# Side-chain swaps in a minibinder against a fungal mitochondrial protein

The target is mitochondrial Altered inheritance of mitochondria protein 41 from Pyrenophora tritici-repentis, possibly a single domain of it. The site is mostly helical, with a methionine-containing hydrophobic patch bordered by polar and charged residues.

Target sequence: SSTSTPENVVLPRLQADLKNAMRSKNKPALNTIRAIQAEIINASKTAKPITTDSALYSLIQKQIKSSSASIEEFRNAKREDLVEKEQAQLDVLQGYSGEIPTVGESEIDELVKSALEGLEEGKRSAGHVMGRVMSSIKGRAVDSEYVSKKIQEVVGAK

Starting 64-residue binder: MPASSAERRRLERLRAELIAELEAKAASSGDPEIRELARSVAAFYRENPPSEHVEIVLDLFRAL

Folding the sequences together gives this model.
């Protein structure tokens, strides 16, 4: 397999960032980092600890999705005070997300196409394609929704 | 090379966790494309021995 897994950048810095947020009284950063650390602790009790930035990226994307949904709910309820608070935390999450390199969309498109084309006709299911694509990505962060939708697009078109 | 006994047991637990996650997505995701994907991927992992790819796929579905 490849040795091109990127070095962790965000994961090892979280504790230092927490201390900086405490010193500067940056409540959105403090709350966000604590939530991330709580989830890392929870994961450490499972068969799949979060020990890489690529695994951390998945956690961060889930939190971004949840936070975005909350903002929409608060906005619909006319609670701009809650929108503002949640947006500040979302900005911190998005900052961390932007520090983790991801596999680009064009590379994902090529990997999905190659995976489908490399499979025998009887084995061109979403599961077989998923296995080959994710094996090729190995250790790199990706936009899970993009990968999932692209796989469905090519498997469903058949 | 074959994985150690401990590694094989870890991968077996991860496959079980993945199948559970996939079944949850198939039952409750608001996106019909994700529900269909989850069903198809679950069927694949039920029919195949655990492999190192289980870990990566579990991360993907947990993010969805």
């Amino acid at each position: 397999s490849s040795t091109s897994t990127p070095e962790n950048v965000v994961l090892p810095r979280l504790q230092a960032d927490l201390k900086n947020a405490m010193r500067s009284k940056n409540k959105p950063a403090l709350n966000t980092i604590r939530a991330i650390q709580a989830e890392i602790i929870n994961a450490s009790k499972t068969a799949k600890p979060i020990t890489t930035d690529s695994a951390l990226y998945s956690l961060i994307q889930k939190q971004i999705k949840s936070s975005s949904a909350s903002i929409e709910e608060f906005r619909n309820a006319k609670r701009e005070d809650l929108v503002e608070k949640e947006q500040a935390q979302l900005d911190v999450l998005q900052g961390y997300s932007g520090e983790i390199p991801t596999v680009g969309e064009s590379e994902i498109d090529e990997l999905v196409k190659s995976a489908l084309e490399g499979l025998e006709e009887g084995k061109r299911s979403a599961g077989h394609v998923m296995g080959r694509v994710m094996s090729s990505i190995k250790g790199r962060a990706v936009d899970s929704e993009y990968v999932s939708k692209k796989i469905q697009e090519v498997v469903g078109a058949k | 090379m074959p994985a150690s006994s401990a590694e094989r047991r870890r991968l077996e637990r991860l496959r079980a966790e993945l199948i559970a996650e996939l079944e949850a997505k198939a039952a409750s995701s608001g996106d019909p494309e994700i529900r269909e994907l989850a069903r198809s991927v679950a069927a694949f992992y039920r029919e195949n021995p655990p492999s190192e790819h289980v870990e990566i796929v579990l991360d993907l579905f947990r993010a969805l």

All structures and outcomes are computed rather than measured, with each swap judged by how a predictive model scores the interface.

Initially, binder Leu37, Val41, Ile56, Val57, Leu60 and Phe61, on helices 2 and 3, cover target Met130 and Met134. Each variant is made from, and compared with, the best design so far, called the current lead.

## 1. L14M, I56Y, V57K, A63D

Together, L14M, I56Y, V57K and A63D are predicted to be strongly deleterious. Beforehand, binder Leu14 meets target Ala47 and Lys48, while binder Ile56 and Val57 lie on the methionine patch. The variant cannot be placed reliably. Burying a lysine charge at position 57 may be costly, but no swap is tested alone.

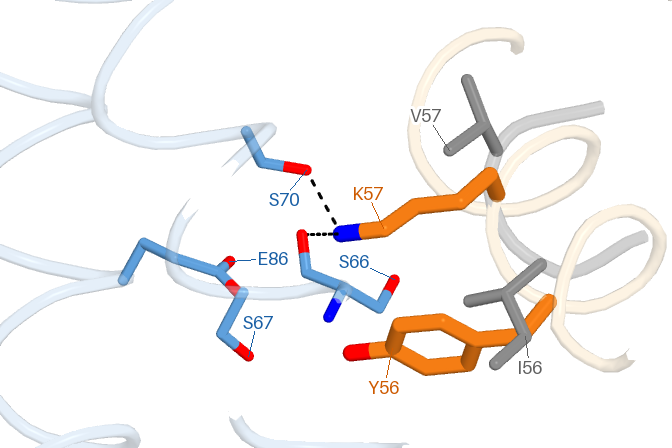
V57K and I56Y (old side chains gray, new orange), with the old binder overlaid on the new pose, and target Ser66, Ser67, Ser70 and Glu86 in blue. These views use one predicted model apiece and draw its polar contacts as dashes; only those that persist from model to model count as bonds in the text.

## 2. A63G

A63G is predicted to boost binding greatly and gives the new lead. Both alanine and glycine at this helix 3 position only graze target Ser58, Lys62 and Ser144. Elsewhere, binder Glu17 gains contact with target Thr46, and binder Glu36 with target Gln152. Removing the methyl group may let the helix end settle differently, though the local contacts hardly explain so large an effect.

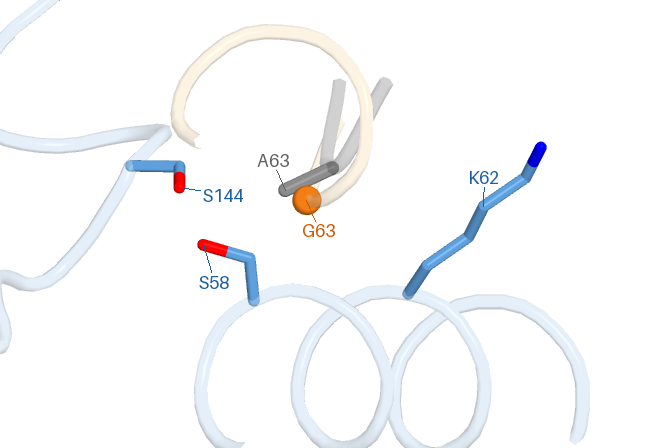
A63G with target Ser58, Lys62 and Ser144.

## 3. F44Y, H53S, I56G, L60F

The variant carrying F44Y, H53S, I56G and L60F is inferior by the score. Binder Tyr44 and Phe60 keep their predecessors' contacts, but Ser53 loses a hydrogen bond to target Ser135, and binder Gly56 gives up packing against target Met134 and Lys138. Either loss could contribute, as could glycine's flexibility within a helix.

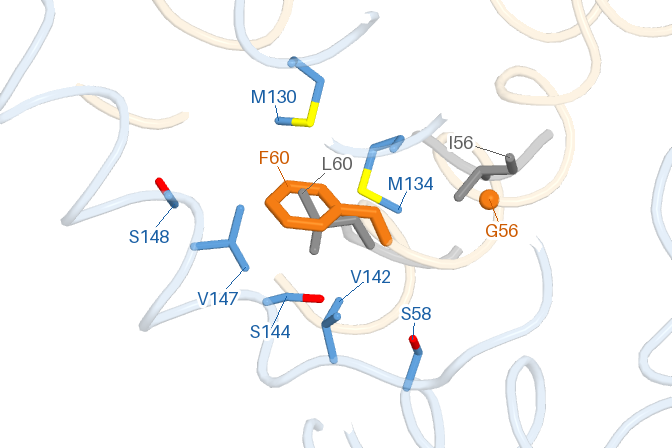
L60F and I56G with target Met130, Met134, Ser144 and Val147.

## 4. R62K

R62K is predicted to diminish binding. Binder Arg62, on helix 3, hydrogen-bonds to target Thr46 and the Lys48 backbone, whereas lysine merely brushes target Ser58 and Lys62. Charge is conserved, so losing these bonds without replacement is the likelier cause.

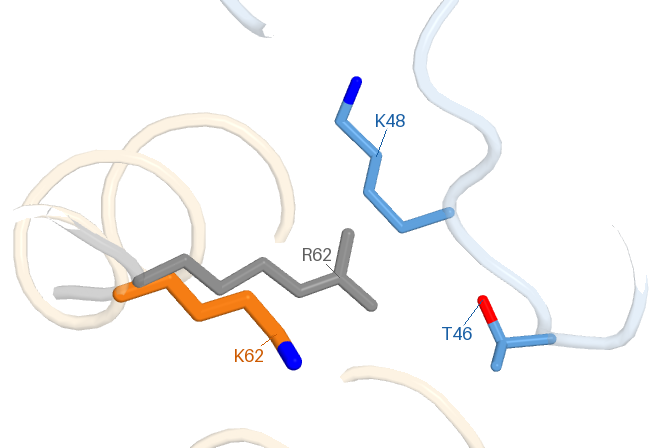
R62K with target Thr46 and Lys48.

## 5. S40Y, V41M, I56W, R62D

Combining S40Y, V41M, I56W and R62D is predicted to diminish binding sharply. In the current lead, Ser40 and Val41 face target Ala126, and binder Ile56 rests on target Met134 and Lys138. Larger residues may crowd these surfaces, but no dependable pose emerges to show it.

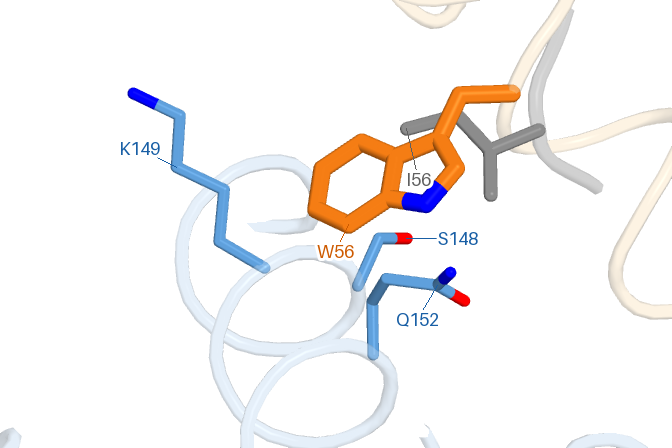
I56W, with the old binder overlaid on the new pose, and target Ser148, Lys149 and Gln152.

## 6. D31S

D31S is predicted to be neutral and is not kept. Asp31, in a binder loop, forms a salt bridge with target Lys149 but sits near the like-charged Glu145. Serine removes both attraction and repulsion, which may cancel.

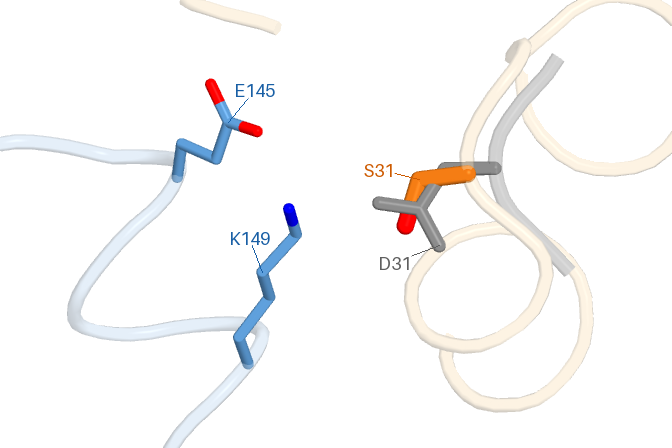
D31S with target Glu145 and Lys149.

## 7. I34E, L60V, R62E, L64H

With I34E, L60V, R62E and L64H, the design is far inferior by the score, and its placement is uncertain. Binder Leu60 spans target Met130, Met134, Ser144 and Val147, and the shorter valine may underfill that space. The other swaps could share the blame.

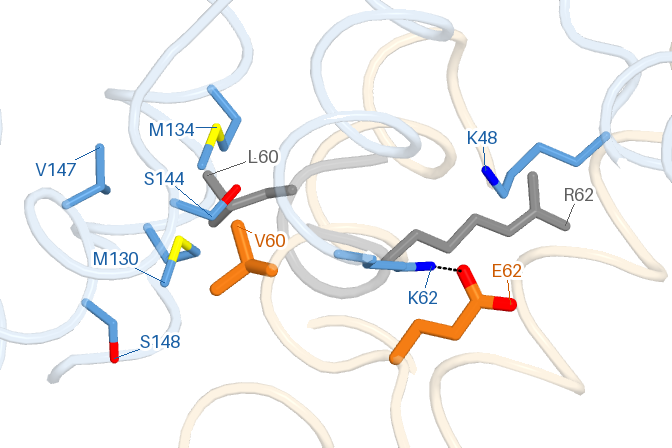
L60V and R62E with target Lys48, Lys62, Met130, Met134 and Val147.

## 8. E33S, V41L, F44H, I56P

The set E33S, V41L, F44H and I56P is predicted to be beneficial, and all four are carried forward. On helix 2, Leu41 keeps valine's contact with target Ala126 and also reaches Met130. Binder Ser33, His44 and Pro56 still meet target Gln152, His128 and Met134, respectively. Leucine's longer hydrophobic reach is a plausible contributor, though it is not isolated.

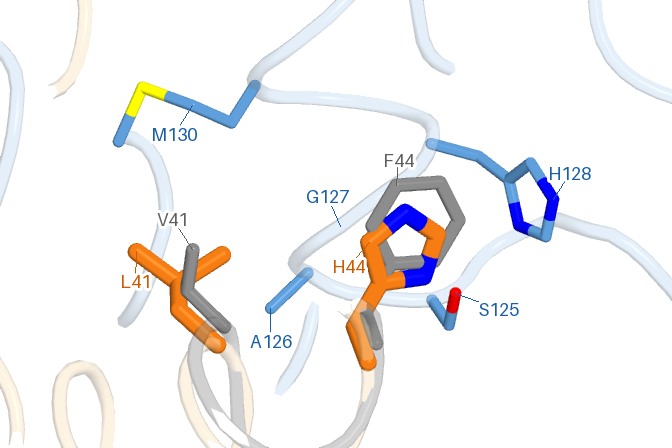
V41L and F44H with target Ala126, Gly127, His128 and Met130.

## 9. R62E

The prediction for R62E is neutral, leaving the current lead unchanged. Arginine's hydrogen bonds to target Thr46 and Lys48 give way to a salt bridge with that same lysine. Glutamate thus seems to offer compensation that R62K lacks.

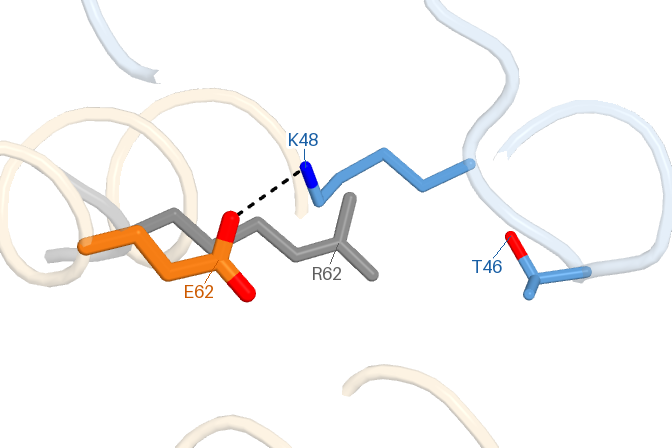
R62E with target Thr46 and Lys48.

## 10. D31S, S51G, L60F, R62E

Jointly, D31S, S51G, L60F and R62E are predicted to be neutral and are not adopted. Binder Ser31 and Ser33 gain hydrogen bonds to target Glu145 and Ser148, while binder Phe60 covers the same patch as leucine. Loop position 51 makes no lasting contact either way. Lost helix 1 contacts with target Ala47 and Lys48 may offset the gains.

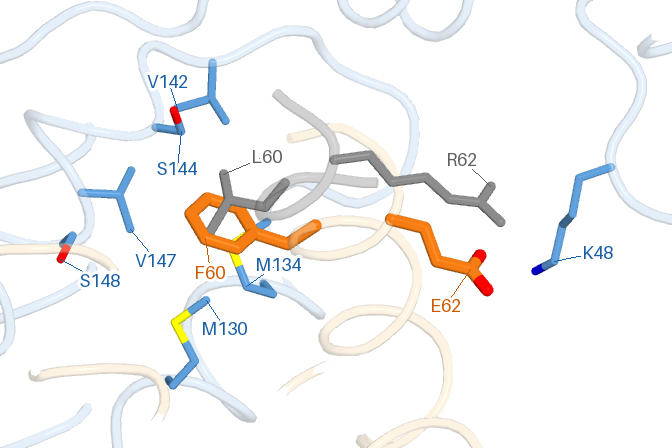
L60F and R62E with target Lys48, Met130, Met134 and Val147.

## 11. D31S, E36K, L60F, R62E

The variant with D31S, E36K, L60F and R62E is slightly superior by the score and becomes the current lead. Binder Phe60 extends leucine's packing to target Val142. Binder Ser31 hydrogen-bonds to target Glu145, and binder Glu62 pairs with target Lys48. Only Lys36 and the retained Ser51 distinguish this binder from variant 10. Lys36 lies against target Gln152 just as glutamate does, so the source of the small gain is unclear.

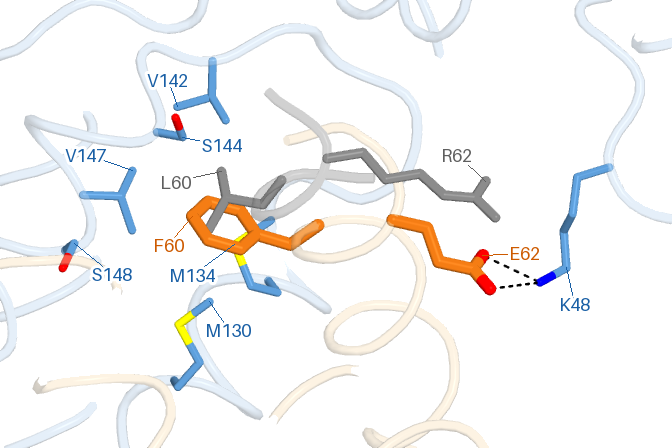
L60F and R62E with target Lys48, Met130, Met134 and Val142.

## 12. F61M

F61M is predicted to be deleterious. Binder Phe61, on helix 3, only skims target Met130, and methionine makes no persistent contact. Its neighbor Phe60 also loses target Val147, suggesting that the ring at 61 helps position other interface residues.

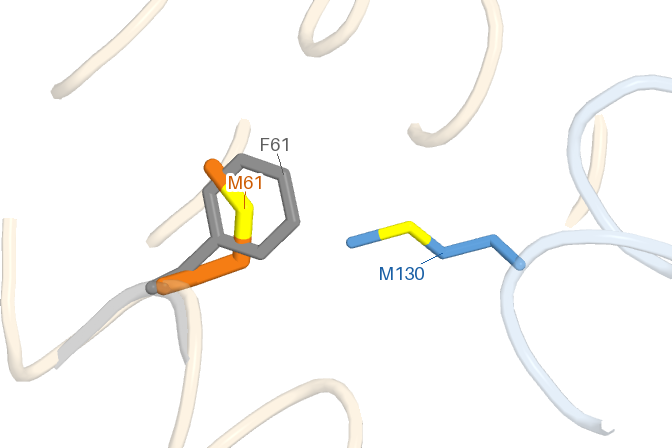
F61M with target Met130.

## 13. S33L, L37T, V57Y, F60A

Introducing S33L, L37T, V57Y and F60A is predicted to diminish binding severely, and no trustworthy pose results. Leucine cannot make the side-chain hydrogen bonds from binder Ser33 to target Ser148 and Gln152. Binder Leu37, Val57 and Phe60 all bear on target Met130, so replacing them together probably dismantles the hydrophobic center.

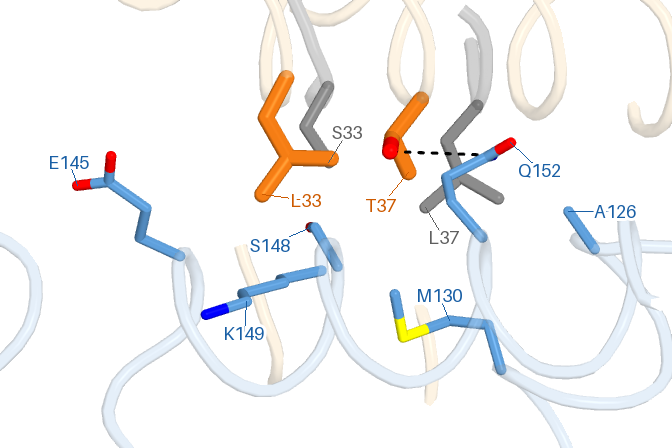
S33L and L37T with target Met130, Ser148, Lys149 and Gln152.

## 14. E17Y, K36S, P56N, V57W

E17Y, K36S, P56N and V57W yield a design that is inferior by the score. Binder Tyr17 gains target Ala47, but binder Ser36, Asn56 and Trp57 lose target Gln152, Met134 and Met130, respectively. The binder shifts, perhaps to accommodate tryptophan, and its hydrogen bonds to target Glu145 and Ser148 break.

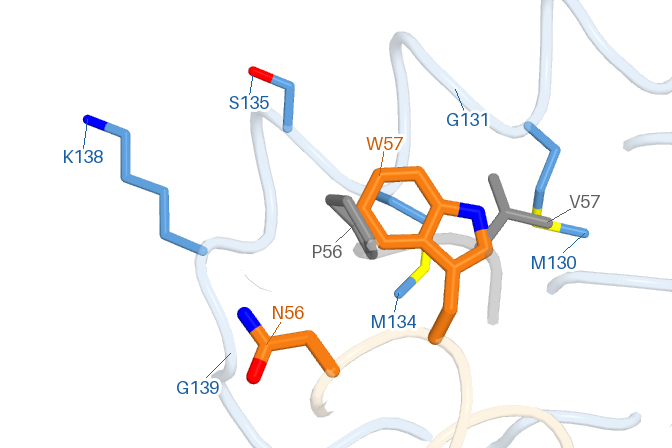
V57W and P56N with target Met130, Met134, Ser135 and Gly139.

## 15. S33Q, P56Y, V57W, E62W

The combination S33Q, P56Y, V57W and E62W is predicted to be deleterious. Binder Gln33 keeps only a backbone hydrogen bond to target Gln152, and binder Trp62 forfeits the salt bridge to target Lys48. Binder Trp57 stays on the methionines, but Tyr56 moves to target Lys138 and Gly139. The pose again shifts, possibly because of added bulk on helix 3.

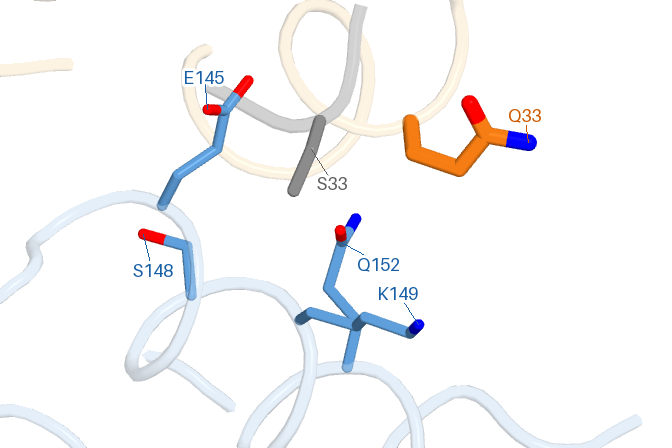
S33Q with target Glu145, Ser148, Lys149 and Gln152.

## What the predictions favor

Variant 11 is the best overall and is far superior to the start by the score. It carries D31S, E33S, E36K, V41L, F44H, I56P, L60F, R62E and A63G.

Final sequence: MPASSAERRRLERLRAELIAELEAKAASSGSPSIRKLARSLAAHYRENPPSEHVEPVLDFFEGL

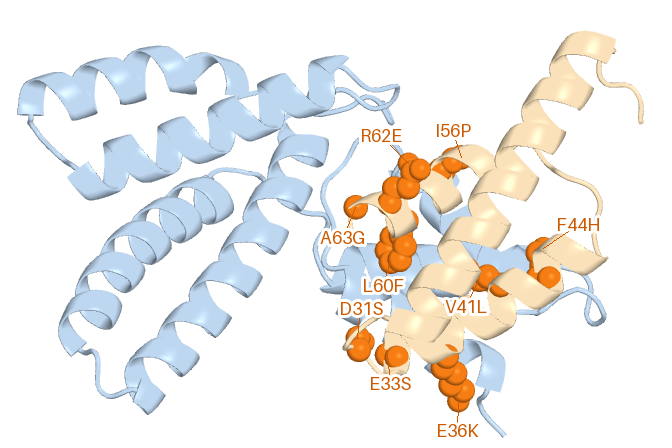
The final complex, with the target pale blue, the binder pale orange and changed side chains as orange spheres.

The predictions favor hydrophobic cover over target Met130 and Met134: leucine at binder positions 37 and 41, compact nonpolar residues at 56 and 57, and leucine or phenylalanine at 60, backed by Phe61. Glycine at 63 gives the clearest single gain. At the rim, the best design uses binder Ser31 and Ser33 to hydrogen-bond with target Glu145, Ser148 and Gln152, and either arginine or glutamate at binder position 62 can engage target Lys48.

The predictions disfavor lysine at binder position 62 and methionine at 61. On the weaker evidence of combined swaps, they also argue against bulky or charged residues at 57, aromatics at 56 and small side chains at 60.